# Editing a Minibinder Against a Phosphotransferase Domain, One Step at a Time

The target is an aminoglycoside phosphotransferase domain-containing protein from Sordariales, and the sequence shown may be only one domain of it.

Target sequence: MVNHSRNNFAKVDARQVIGQLEQYMSQIRTIPNTANKSMAICNTHGGPIADMRLRGGKPLGPFRDEADFSKLMRYSDDPGRRRHAIVFTHADMNPRNILMDQFKRPDGSRGWMVTGIVDWEMAGFYPEG

Starting binder, a minibinder of 63 residues: GRLELILFAETEDPEVLEAIKELIQVYIKNRKNYKKVEKSAEKVRKLAKEKGIEVPVKVRRIQ

Backbone model:
Amino acid sequence: MVNHSRNNFAKVDARQVIGQLEQYMSQIRTIPNTANKSMAICNTHGGPIADMRLRGGKPLGPFRDEADFSKLMRYSDDPGRRRHAIVFTHADMNPRNILMDQFKRPDGSRGWMVTGIVDWEMAGFYPEG
Amino acid sequence: GRLELILFAETEDPEVLEAIKELIQVYIKNRKNYKKVEKSAEKVRKLAKEKGIEVPVKVRRIQ
């Protein structure tokens, strides 16, 4: 049993919103880490990070590099771990933190767009991925 | 009164992006100081305007 109209509407809007977010995140990843020159993995002021996927958001680090980070998180467990770029990251990106609003297309139909992202308190420099 | 920083800036301009990072830093350090965070937000808006870039930034109180 197929719900075509609801699925098609949700897929198109979700794809547009995901595309906005992916472009935005690729843009903010270019922000250089000037907060801590010796500890590449750090929050926005060079201190410990907090990521809700890690230890329930408890502060960790900062860490010199991904190798030091991986030592603490050894249960993630690929011991031949790939090097990832350290990039500026929101670190708490879930749907609750994404504000959206409707807009009217020229043909009179309505679409959705991202208008804001909130809850920036965990932002910092993290390994990509 | 805790503050909420609402931010969505689609730009590749490195100066605007640096200003956005600084705003986020100011927000994180000053979660209850509206005047300080709003001053930093206005710096982002002014810089973006000089470059012809729209940067939606809003600072508001939440309970």
């Amino acid at each position: 049993m197929v719900n075509h109209s609801r699925n098609n509407f949700a897929k198109v809007d979700a794809r547009q919103v995901i595309g906005q977010l992916e472009q935005y995140m690729s843009q903010i990843r270019t922000i250089p880490n000037t907060a801590n020159k010796s500890m590449a993995i750090c929050n926005t002021h060079g201190g410990p990070i907090a990521d809700m996927r890690l230890r329930g958001g408890k502060p960790l680090g900062p860490f010199r590099d991904e190798a030091d980070f991986s030592k603490l998180m050894r249960y993630s467990d690929d011991p031949g771990r790939r090097r990832h770029a350290i990039v500026f990251t929101h670190a708490d990106m879930n749907p609750r933190n994404i504000l959206m609003d409707q807009f009217k297309r020229p043909d009179g139909s309505r679409g959705w767009m991202v208008t804001g992202i909130v809850d920036w308190e965990m932002a910092g420099f993290y390994p990509e991925g | 009164g805790r503050l909420e920083l609402i931010l969505f800036a689609e730009t590749e301009d490195p100066e605007v992006l640096e200003a956005i990072k600084e705003l986020i830093q100011v927000y994180i350090k000053n979660r209850k100081n509206y005047k300080k965070v709003e001053k930093s937000a206005e710096k982002v808006r002014k810089l973006a305007k000089e470059k012809g870039i729209e940067v939606p930034v809003k600072v508001r109180r939440i309970q």

The structures here are computed rather than measured, and so are the outcomes: each effect on binding is a call made from how a structure prediction model rated the interface.

## Step 1: Glu18 to Gln

With Glu18 to Gln in place, the binder appears to match the baseline, by prediction. Position 18 lies on the binder's first helix, where glutamate made only light contact with the target's Pro32 and Thr34. Glutamine touched the same two residues just as lightly, plus Ile31. The edit removes a negative charge while keeping a similar size, and with so little contact at stake, the charge probably mattered little here. The baseline kept Glu18.

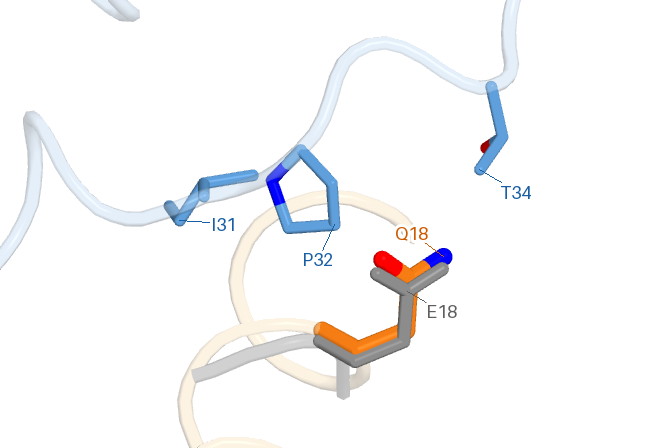
Glu18 to Gln in close-up, with the old side chain in gray, the new one in orange and the target's Ile31, Pro32 and Thr34 in blue. Each close-up shows one of several predicted models, with close polar atoms joined by dashes; the text goes by what most predictions agree on, which may be fewer bonds.

## Step 2: Glu10 to Leu with Glu18 to Gln

Given Glu10 to Leu and Glu18 to Gln together, the model would expect binding that is diminished. Glu10 sits in the loop after the binder's first strand, and it had only grazed the target's Gln20 and Gln27. The model did not place the double variant with confidence, so there are no new contacts to read. Glu18 to Gln looked neutral alone, which points toward the leucine or the pairing, but the contacts cannot settle which. Both edits were dropped.

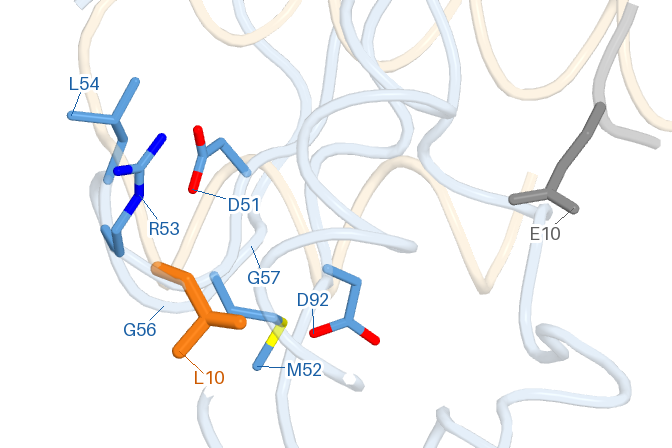
Glu10 to Leu, with the variant laid onto the earlier design's pose, near the target's Asp51, Met52, Arg53, Leu54, Gly56, Gly57 and Asp92.

## Step 3: Ile24 to Leu

For the edit Ile24 to Leu, the predicted effect was unfavorable for binding. Ile24, on the binder's first helix, packed against the target's Phe88 and Trp120, two large aromatic residues. Leucine is just as greasy and has the same number of atoms; only the branching of the side chain differs. That difference in shape may be what the site disfavors, but the variant had no reliable predicted placement to confirm it. Ile24 stayed in the baseline.

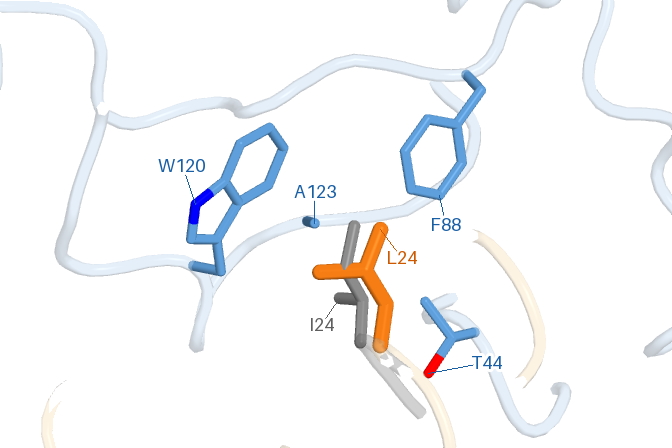
Ile24 to Leu in close-up, with the target's Thr44, Phe88, Trp120 and Ala123.

## Step 4: Glu18 to Gln with Pro56 to Asn

The modelled consequence of Glu18 to Gln plus Pro56 to Asn was weakened binding. Pro56 lies on the binder's second strand, where it made slight contact with the target's Thr115. Asparagine is polar where proline is not, but the model gave no trustworthy position for either new side chain. Since Glu18 to Gln had seemed harmless alone, suspicion falls on the asparagine or on the combination, without proof. The baseline was unchanged.

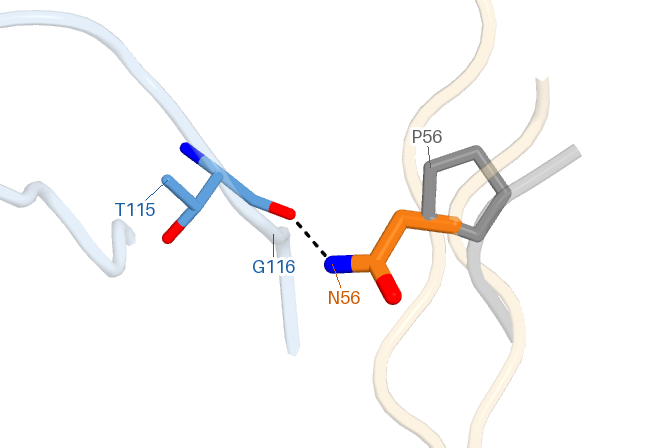
Pro56 to Asn in close-up, with the target's Thr115 and Gly116.

## Step 5: Ile6 to Phe

Judged against the baseline, Ile6 to Phe is predicted to confer much diminished binding to the target. Ile6 belongs to the binder's first strand and nestled against the target's Leu99, Gly116 and Val118. Phenylalanine is also hydrophobic but considerably larger, so a plausible reading is that this spot lacks room for it. The variant's pose was too uncertain to show where the ring would go. The baseline held on to Ile6.

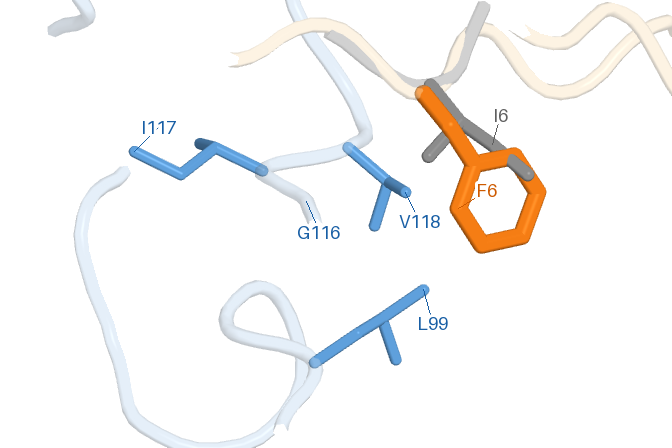
Ile6 to Phe in close-up, with the target's Leu99, Gly116, Ile117 and Val118.

## Step 6: Arg31 to Gln

With Arg31 to Gln in place, the binder appears, in the model, to match the baseline. Position 31 is in the loop following the binder's first helix. Arginine rested against the target's Glu121, and glutamine did the same. Opposite charges should attract, so losing the positive charge might have been expected to cost something. That it did not suggests that contact with Glu121 was enough here. Arg31 remained in the baseline.

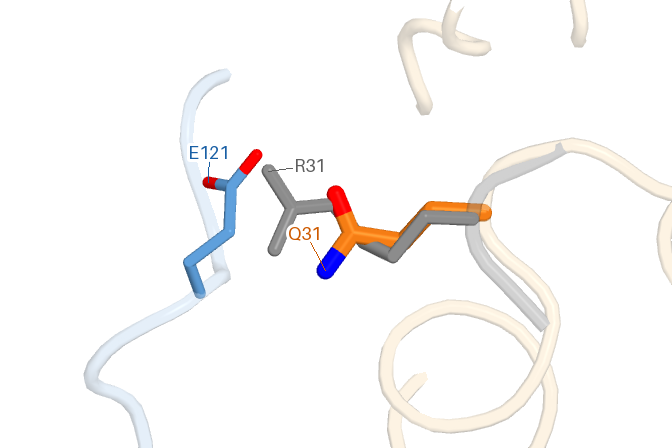
Arg31 to Gln in close-up, with the target's Glu121.

## Step 7: Lys21 to Leu

Given Lys21 to Leu, the model would expect binding that is improved. Lys21, on the binder's first helix, had packed on the target's Ile31 and hydrogen-bonded to its Thr34. Leucine gave up that hydrogen bond but packed on Ile31, Thr44, Phe88 and Phe125. An uncharged, greasy side chain likely suits these mostly hydrophobic neighbors better than a charged one.

There were losses elsewhere, including the salt bridge from the binder's Arg2 to the target's Glu121, yet the prediction still favored the change. Leu21 was carried forward into a new baseline.

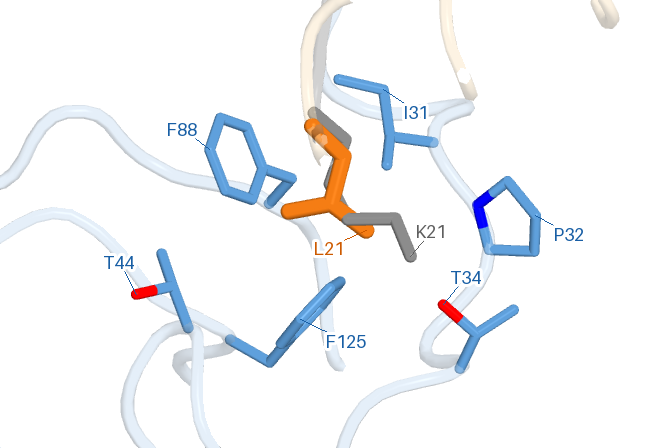
Lys21 to Leu in close-up, with the target's Ile31, Pro32, Thr34, Thr44, Phe88 and Phe125.

## Step 8: Gln25 to Glu

For the edit Gln25 to Glu, the predicted effect was strongly unfavorable for binding. Gln25 is on the binder's first helix. Its side chain hydrogen-bonded to the backbone of the target's Thr44, its own backbone hydrogen-bonded to His45, and it packed on both residues. Glutamate kept only the packing on His45. The two side chains are close in size, so the added negative charge is the likelier culprit. The baseline kept Gln25.

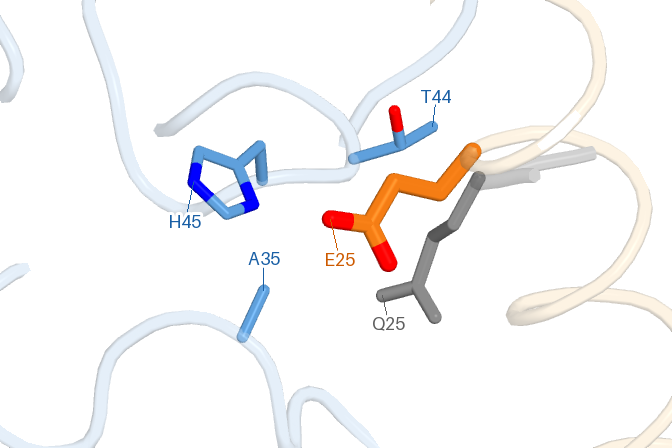
Gln25 to Glu in close-up, with the target's Ala35, Thr44 and His45.

## Step 9: Lys29 to Met

The modelled consequence of Lys29 to Met was weakened binding. Lys29, one helical turn beyond Gln25, packed on the target's His45. Methionine, long but uncharged, only brushed against it. The thinner contact probably accounts for at least part of the drop. Lys29 stayed.

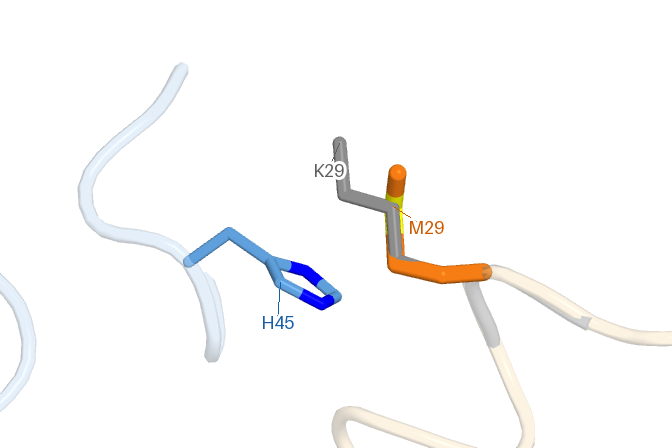
Lys29 to Met in close-up, with the target's His45.

## Step 10: Glu4 to Arg with Gln25 to Glu

Judged against the baseline, Glu4 to Arg plus Gln25 to Glu is predicted to confer much diminished binding to the target. Glu4, on the binder's first strand, packed on the target's Val118, and in the starting design it also lay near the like-charged Asp119. Arginine reverses the charge and still packed on Val118. At position 25, glutamate touched Thr44 and His45 but made neither of glutamine's hydrogen bonds.

Gln25 to Glu had already looked very costly alone, so the arginine evidently did not rescue it. What the arginine would do by itself is unknown. Neither edit was kept.

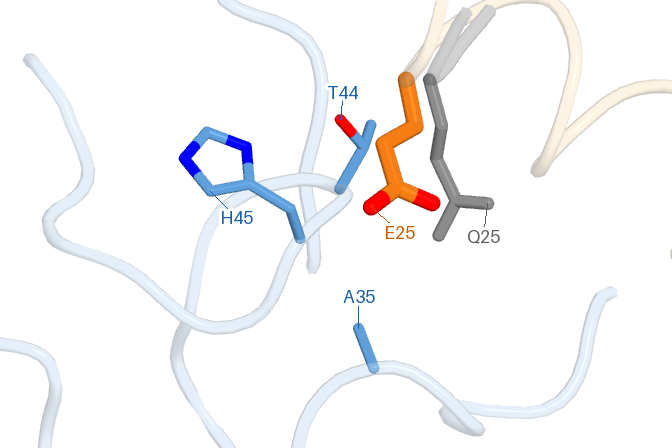
Gln25 to Glu in close-up, from the pairing with Glu4 to Arg, with the target's Ala35, Thr44 and His45.

## Step 11: Ala9 to Met with Glu12 to Thr

With Ala9 to Met and Glu12 to Thr in place, the binder appears to match the baseline, as computed. Both positions lie in the loop after the binder's first strand. Residue 9 skimmed the target's Tyr24 and Gln27 before and after, despite methionine's greater length. Residue 12 packed on Gln27 either way. With the local contacts so little changed, a neutral result is unsurprising, though opposing effects could also have cancelled. The baseline carried on without them.

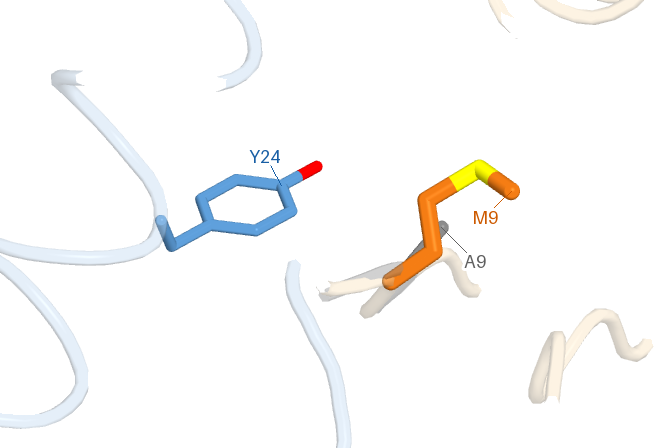
Ala9 to Met in close-up, with the target's Tyr24.

## Step 12: Leu7 to Asp

Given Leu7 to Asp, the model would expect binding that is greatly diminished. Leu7 is on the binder's first strand. Its backbone paired by hydrogen bond with the backbone of the target's Ile117, while its side chain packed on Trp120. Aspartate is shorter and negatively charged, a poor substitute for a greasy side chain against tryptophan. No dependable pose came back, so the fate of the backbone pairing is unclear. Leu7 was retained.

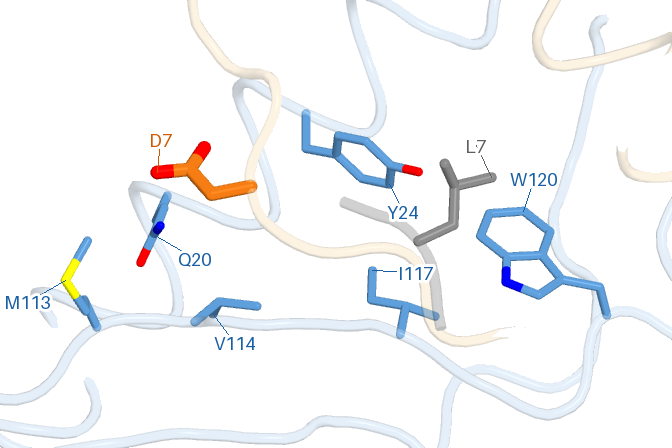
Leu7 to Asp, with the variant laid onto the earlier design's pose, near the target's Gln20, Tyr24, Met113, Val114, Ile117 and Trp120.

## Step 13: Glu10 to Ser

For the edit Glu10 to Ser, the predicted effect was neutral for binding. In the baseline, Glu10 lightly touched the target's Gln20, Tyr24 and Gln27. Serine, smaller and uncharged, lightly touched Gln23 and Gln27. One faint set of contacts replaced another, which fits the flat result. Glu10 stayed in place.

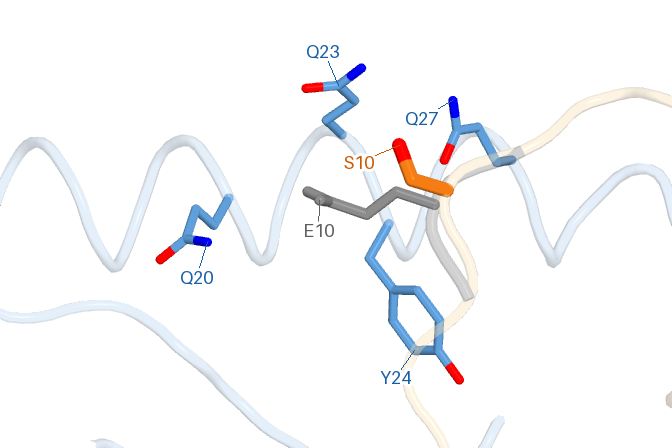
Glu10 to Ser in close-up, with the target's Gln20, Gln23, Tyr24 and Gln27.

## Step 14: Glu10 to Asn

The modelled consequence of Glu10 to Asn was preserved binding. Asparagine formed a hydrogen bond to the target's Gln27, where glutamate had made only passing contact. An extra hydrogen bond does not guarantee a gain, and the contacts do not show what offset it. The baseline still carried Glu10.

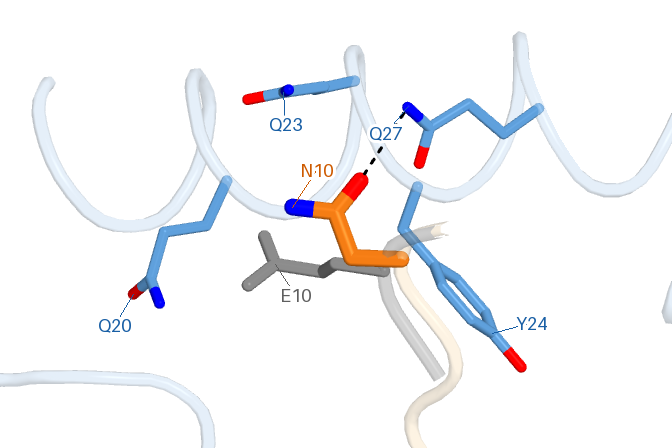
Glu10 to Asn in close-up, with the target's Gln20, Gln23, Tyr24 and Gln27.

## Step 15: Glu10 to Leu with Pro56 to Asn

Judged against the baseline, Glu10 to Leu plus Pro56 to Asn is predicted to confer improved binding to the target. Leu10 packed on the target's Gln23 and Tyr24, a fuller contact than glutamate had made. The Asn56 side chain hydrogen-bonded to the backbone of Thr115, which proline had scarcely touched.

Each edit had appeared earlier in a losing pair, alongside Glu18 to Gln and before Leu21 was present. Either new contact could underlie the predicted gain, but neither edit was tried alone, so the credit cannot be divided. Both joined the baseline.

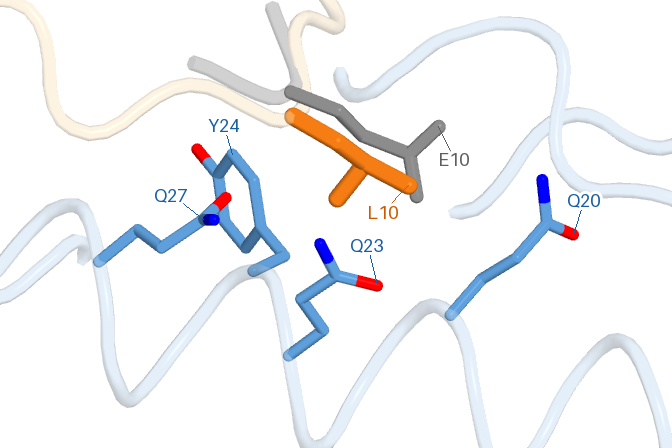
Glu10 to Leu in close-up, with the target's Gln20, Gln23, Tyr24 and Gln27.

## Step 16: Leu10 to Phe with Ile28 to Ala

With Leu10 to Phe and Ile28 to Ala in place, the binder appears to underperform the baseline by a wide margin, according to the model. Phe10 reached more of the target than leucine had, packing on Gln20, Gln23, Tyr24 and Gln27. Ile28, on the binder's first helix, had packed on Thr44 and His45, and the much smaller alanine hardly met them. The binder's Tyr27 also lost its hydrogen bond to Glu121. The lost bulk at position 28 is a reasonable suspect, but the pair was never separated. Leu10 and Ile28 both stayed.

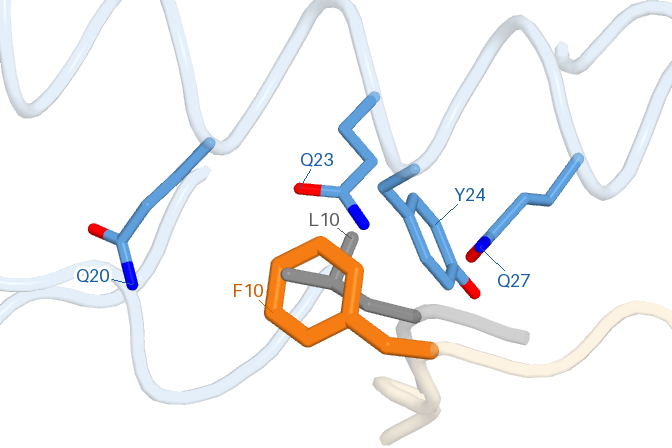
Leu10 to Phe in close-up, with the target's Gln20, Gln23, Tyr24 and Gln27.

## The best design

The best design overall is the one from step 15, which differs from the start by Glu10 to Leu, Lys21 to Leu and Pro56 to Asn. It is predicted to bind far better than the starting binder.

Final binder: GRLELILFALTEDPEVLEAILELIQVYIKNRKNYKKVEKSAEKVRKLAKEKGIEVNVKVRRIQ

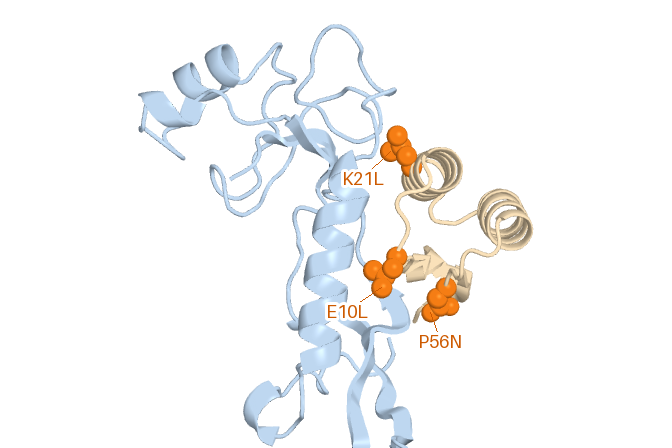
The whole final complex, with the target in pale blue, the binder in pale orange and the side chains that differ from the start as orange spheres.

## What this target wants from a binder

The predictions favor a hydrophobic first strand. Ile6 sits against Leu99, Gly116 and Val118 of the target, and Leu7 against Trp120. A larger ring at position 6 or a negative charge at position 7 is best avoided.

On the first helix, they favor greasy side chains at 21 and 24, facing Phe88 and its neighbors. Leucine was preferred to lysine at 21, and isoleucine to leucine at 24. Gln25 appears to be a key polar contact, bonding with Thr44 and His45, and glutamate there went with a large predicted loss both times. Lysine is favored over methionine at 29, beside His45. Keeping bulk at 28 seems prudent, though alanine was tried only alongside another edit.

Leu10 and Asn56 are favored together, with Leu21 present; their separate worth is unknown. Serine or asparagine at 10 merely matched glutamate. Positions 18 and 31 each tolerated glutamine, so they look like places to adjust other properties rather than to seek a predicted gain in binding.